How does a small protein hold on to a surface that mixes long, charged side chains with exposed hydrophobic ones? Nonpolar groups gain from being covered, while charges need either water or a partner, and here the two lie close together. The target is small ribosomal subunit protein uS7 from Chloroherpeton thalassium, and the binder is a helical miniprotein of 84 residues.

Target sequence: MRRKAASKRLTLTDQRFNDEIIYRLINAVMIDGKKSVATKVVYDAMDIVGEKSEESALDVFHKAMTNISPVVEVRGKRVGGATYQIPMEVRAERRVALALRWLKKYSESRSGKSMATRLAAEILDASNSQGSAVKKREEVHKMAEANKAFSHFRF

Starting binder sequence: SEEYEREIEELRRQLGEGSEAAEQIVRLLKRFLREKSEESWNEFMKELIKFYVDNGVNPMKLVIAIFKDAGIEPDEEALLKTFE

The site is mainly a helical stretch of the target from K135 to R154, with a strand around Y84 nearby. The binder meets it with helices 3, 4 and 5. All structures and binding outcomes here are computed rather than measured.

We begin with K50R, in binder helix 3. On this prediction, it would make binding no different. The lysine has no lasting contact with the target, whereas arginine forms a salt bridge with target E139, and binder W41 also picks up target F155. An exposed ion pair may barely repay the water it displaces. The starting design stays.

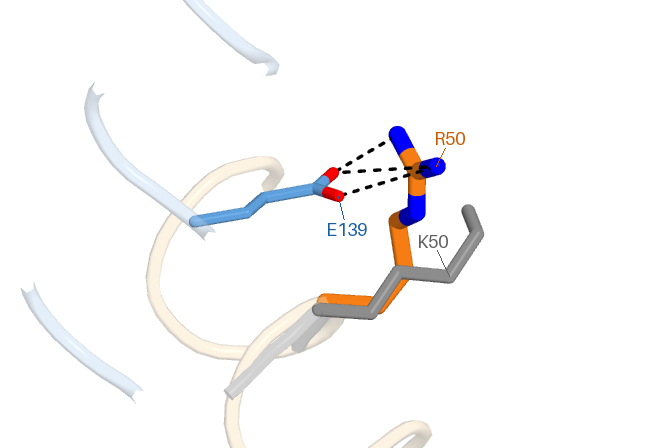
K50R near target E139, with the old side chain in gray, the new one in orange and target residues in blue. Throughout, dashed lines are the polar contacts of just the one model drawn; the text goes by what most predictions agree on, which may be fewer bonds.

The L48K variant's predicted grip on the target is far looser than before. Leucine, in helix 3, rests against target F150, and with lysine no reliable binding arrangement emerges. The likely cost is burying a charge beside an aromatic ring, where it has no counterion.

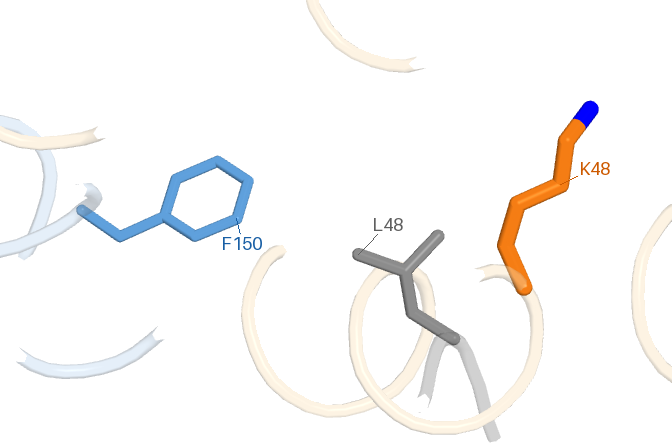
L48K beside target F150, with the variant laid onto the earlier design's pose.

For binding to the target, M45S is predicted to be harmful. This helix 3 methionine lies across target M143, A146, N147 and F150, and with serine the placement of the binder becomes uncertain. A short polar side chain probably cannot cover the same surface.

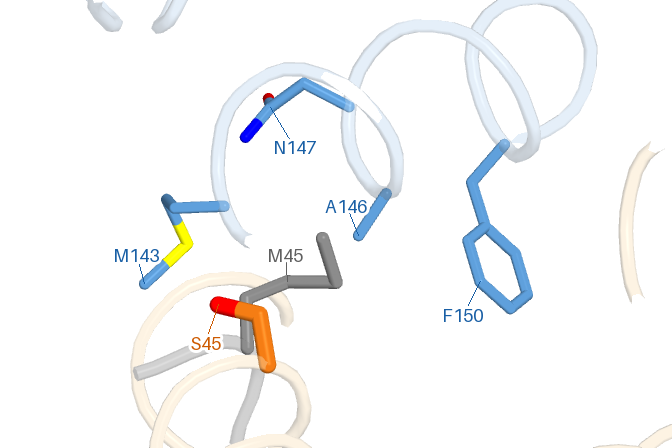
M45S with target M143, A146, N147 and F150.

Variant L79V is computed to be affinity-lowering. Leucine reaches target F150 from helix 5, while the valine variant yields no trustworthy complex. Valine is also nonpolar, so the problem may be its shape: it is shorter and branches close to the backbone.

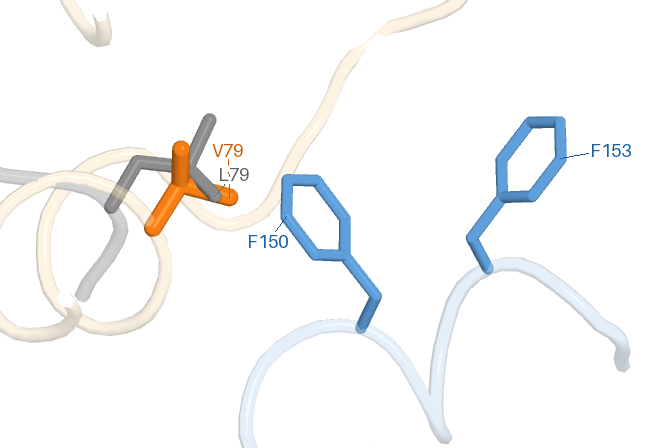
L79V near target F150 and F153.

On this prediction, I49E would make binding much weaker. Isoleucine, in helix 3, sits against target E139, K142 and M143, and glutamate leaves the binding mode unresolved. Charged neighbours need not call for a charge, since their hydrocarbon stems offer nonpolar surface. Glutamate probably spoils that packing and may also repel E139.

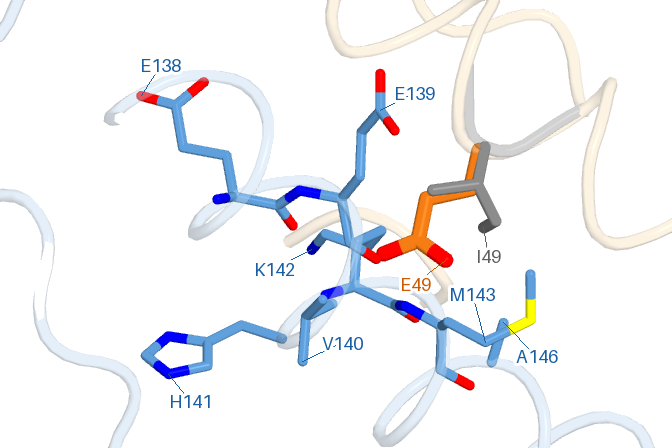
I49E among target residues including E139, K142 and M143, with the variant laid onto the earlier design's pose.

The I72L variant's modelled grip is no tighter or looser than before. This loop isoleucine touches target F153, and leucine does not maintain the contact, which suggests that it contributes little. I72 is retained.

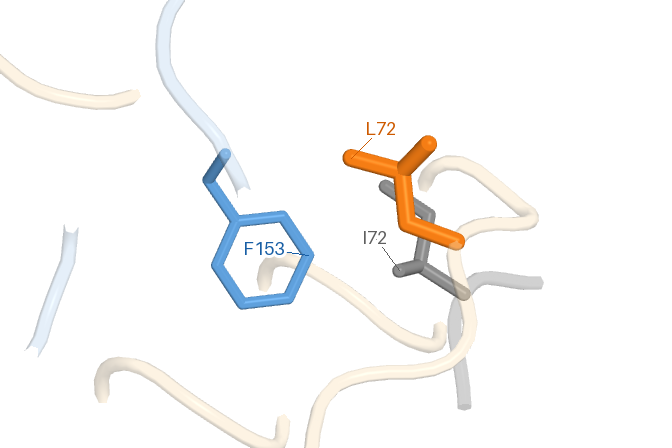
I72L near target F153.

For predicted binding, D54E is inconsequential. The helix 3 aspartate lies near the like charge of target E139, while glutamate settles on no target partner. A backbone hydrogen bond between binder T82 and target K142 also disappears. Relief and loss may cancel, or both may be minor. The starting design remains the best design so far.

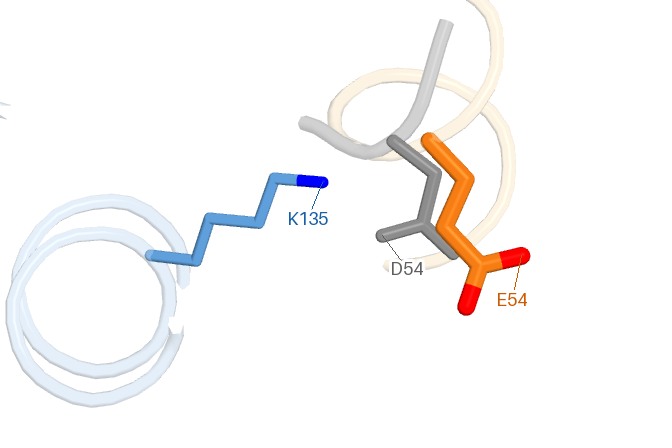
D54E near target K135.

The variant combining K46L, T82S and F83L is computed to be affinity-lowering. Beforehand, K46 in helix 3 grazes target M143. In helix 5, T82 touches target A146 and makes its backbone hydrogen bond to K142, while F83 leans on K142. Afterwards the complex cannot be placed with confidence. Smaller side chains on helix 5 may be responsible, but no replacement can be singled out.

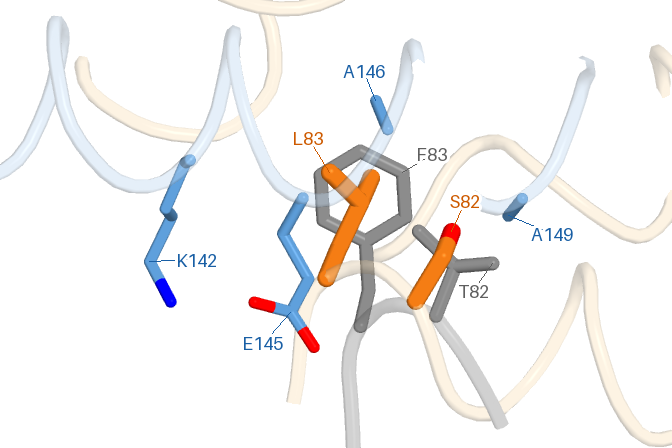
T82S and F83L with target K142, E145, A146 and A149.

On this prediction, I49V would make binding stronger. Valine keeps isoleucine's contacts with target E139, K142 and M143. Elsewhere, binder V53 gains target K142 and binder F83 gains target A146, although the T82 backbone hydrogen bond is lost. Where glutamate adds a charge, valine merely removes a carbon, perhaps letting the surfaces settle together. This becomes the best design so far.

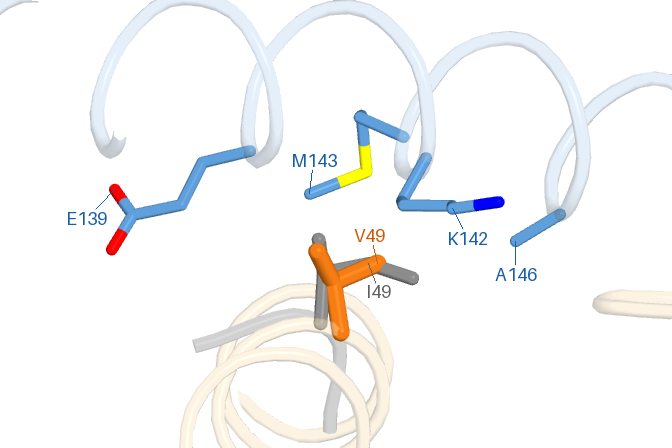
I49V with target E139, K142, M143 and A146.

The L79Y variant's predicted grip is looser than before. Leucine now touches target A149 and F150. Tyrosine keeps both and also reaches target H152, with a hydrogen bond, and binder E38 gains target F155. However, binder M45 loses target N147, V53 loses K142, and V63 loses F150. The ring may be wedging the surfaces apart. Together with valine, this suggests that position 79 needs something close to leucine's size and shape.

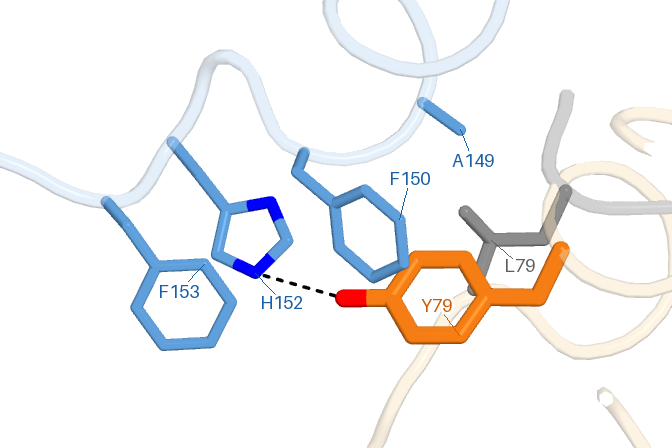
L79Y with target A149, F150, H152 and F153.

For binding to the target, V63Y is predicted to be very harmful. Valine contacts target F150 from helix 4, and tyrosine gives no dependable model of the complex. The space around F150 is shared by several binder side chains and probably has no room for another ring.

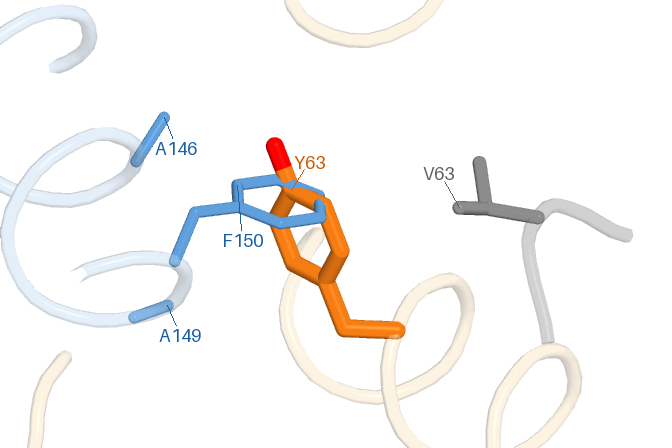
V63Y near target A146, A149 and F150, with the variant laid onto the earlier design's pose.

The variant carrying D54N, F67A and F83L is computed to be strongly affinity-lowering. In the best design so far, D54 forms a salt bridge with target K135, but asparagine only brushes K135 and E139. F67, in helix 4, covers target F150 and F153, which alanine cannot reach. F83 lies against target K142 and A146 and makes a backbone hydrogen bond to E145, whereas leucine just skims K142. Binder M45 and L48 also lose F150, and M45 loses N147. The hydrophobic cluster appears to come apart, though the three effects cannot be separated.

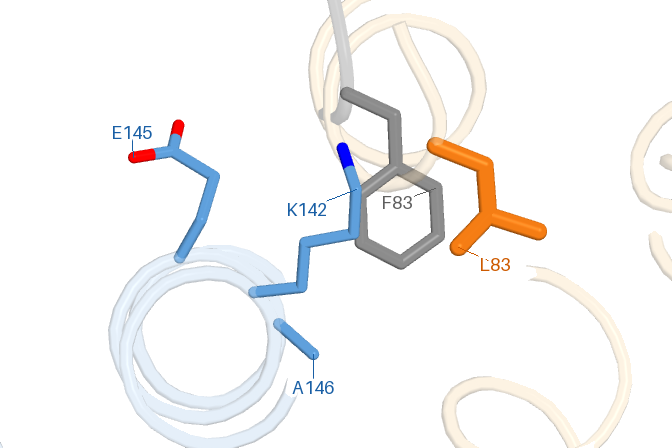
F83L with target K142, E145 and A146.

On this prediction, F32W would make binding weaker. In helix 2, phenylalanine contacts target F155, while tryptophan contacts F153 instead. Binder W41 gains target R154 and F44 gains F150, but the V53 contact with K142 and the F83 contact with A146 are lost. The larger ring may shift the binder, although these exchanges do not clearly explain the decline.

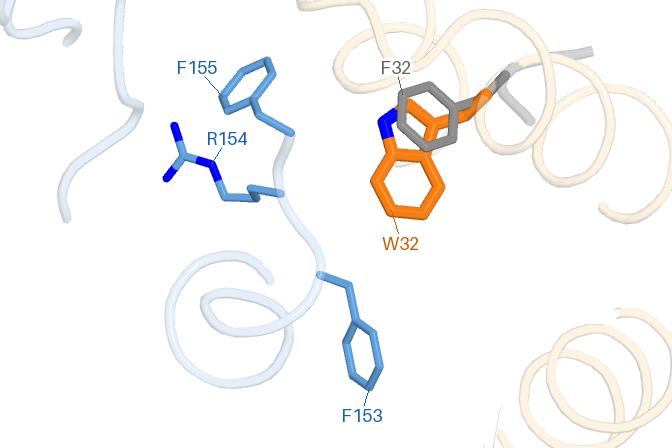
F32W with target F153, R154 and F155.

The W41M variant's predicted grip is tighter than before. The helix 3 tryptophan touches target F150 and F155, whereas methionine lies along R154. Binder K36 now reaches target F155, and E38 reaches Y84 and R154. Meanwhile V53 loses K142, L79 loses A149, and F83 loses A146. A slimmer, flexible side chain may let the end of the target chain fit more comfortably. W41M joins I49V in the best design so far.

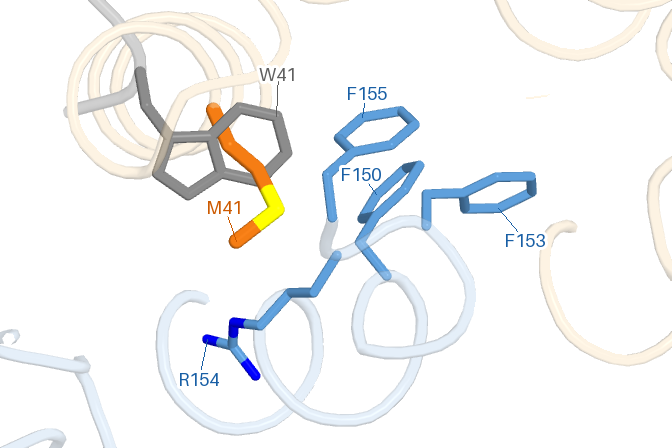
W41M with target F150, F153, R154 and F155.

For predicted binding, L48M is inconsequential. Methionine contacts target F150 just as leucine does. Set beside the lysine result, this suggests that nonpolar character matters more here than exact shape. L48 is kept.

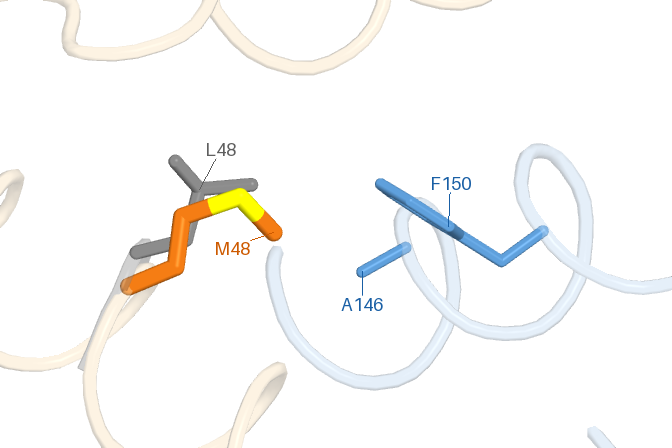
L48M with target A146 and F150.

Variant E84D is computed to be affinity-preserving. At the end of the binder chain, either acid makes only glancing contact with target K142, so there is probably little to gain or lose by shortening it. E84 stays.

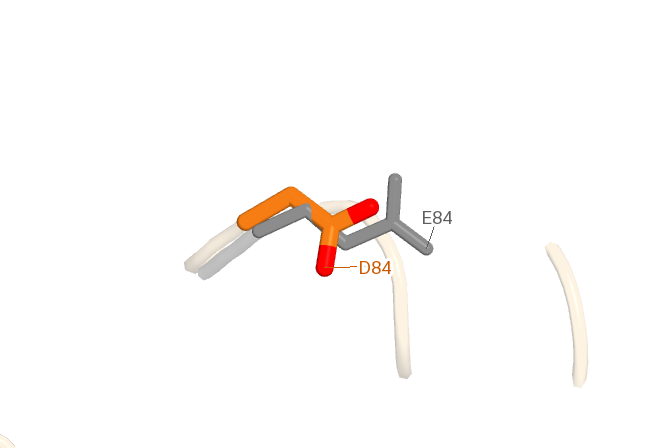
E84D, with no target residue close enough to be drawn.

On this prediction, K36R, G56K and T82V together would make binding stronger. At loop position 36, lysine's contact with target F155 gives way to a hydrogen bond from arginine to the backbone of F153. At loop position 56, glycine has no steady partner, while lysine forms a salt bridge with target E138. In helix 5, threonine touches target E145 and A149, whereas valine touches E145 and A146 and restores the backbone hydrogen bond to K142. Binder L79 also regains A149. Each change is plausibly useful, but the credit belongs to the set, and all three are carried forward.

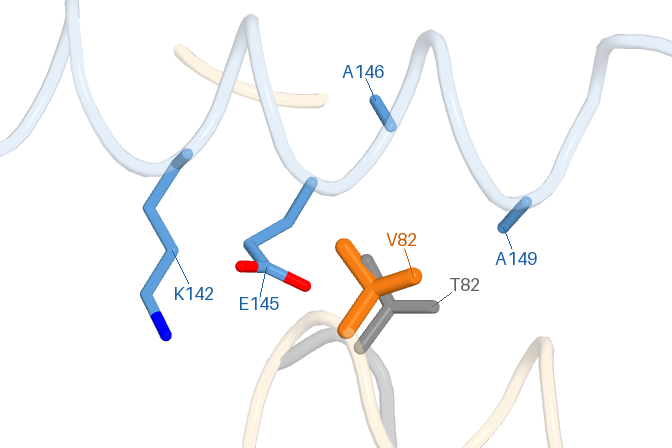
T82V with target K142, E145, A146 and A149.

The best design overall therefore carries K36R, W41M, I49V, G56K and T82V. It is predicted to bind far better than the starting design, with a confidently modelled interface.

Final binder sequence: SEEYEREIEELRRQLGEGSEAAEQIVRLLKRFLRERSEESMNEFMKELVKFYVDNKVNPMKLVIAIFKDAGIEPDEEALLKVFE

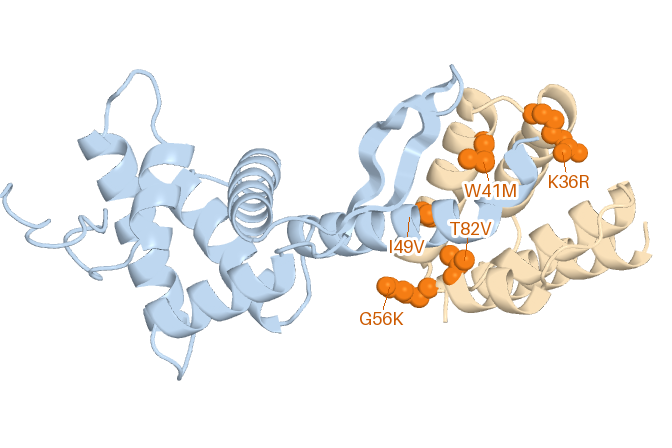
The whole final complex, with the target in pale blue, the binder in pale orange and side chains that differ from the start as orange spheres.

What does this target want? The predictions favor a close-fitting nonpolar enclosure for target F150, formed by binder F44, M45, L48, M60, V63, F67 and L79. Within it, they favor a long hydrophobic side chain at 45, leucine or methionine at 48, a compact residue at 63 and leucine at 79. Along the target helix, they favor valine at binder position 49, against E139, K142 and M143, with V53, V82 and F83 covering nearby surface. Near target F153 and R154, they prefer phenylalanine at binder position 32 and methionine at 41 to tryptophan at either.

Charges are best accommodated around the rim, where binder E38 pairs with target R154, binder K56 pairs with target E138, and binder R36 reaches the target backbone, though their individual worth is untested. The predictions disfavor charges at binder positions 48 and 49, shortening 45 or 79, and tyrosine at 63 or 79. An added salt bridge or hydrogen bond does not by itself ensure better predicted binding, and it is best sought where it leaves the packing around target F150 intact.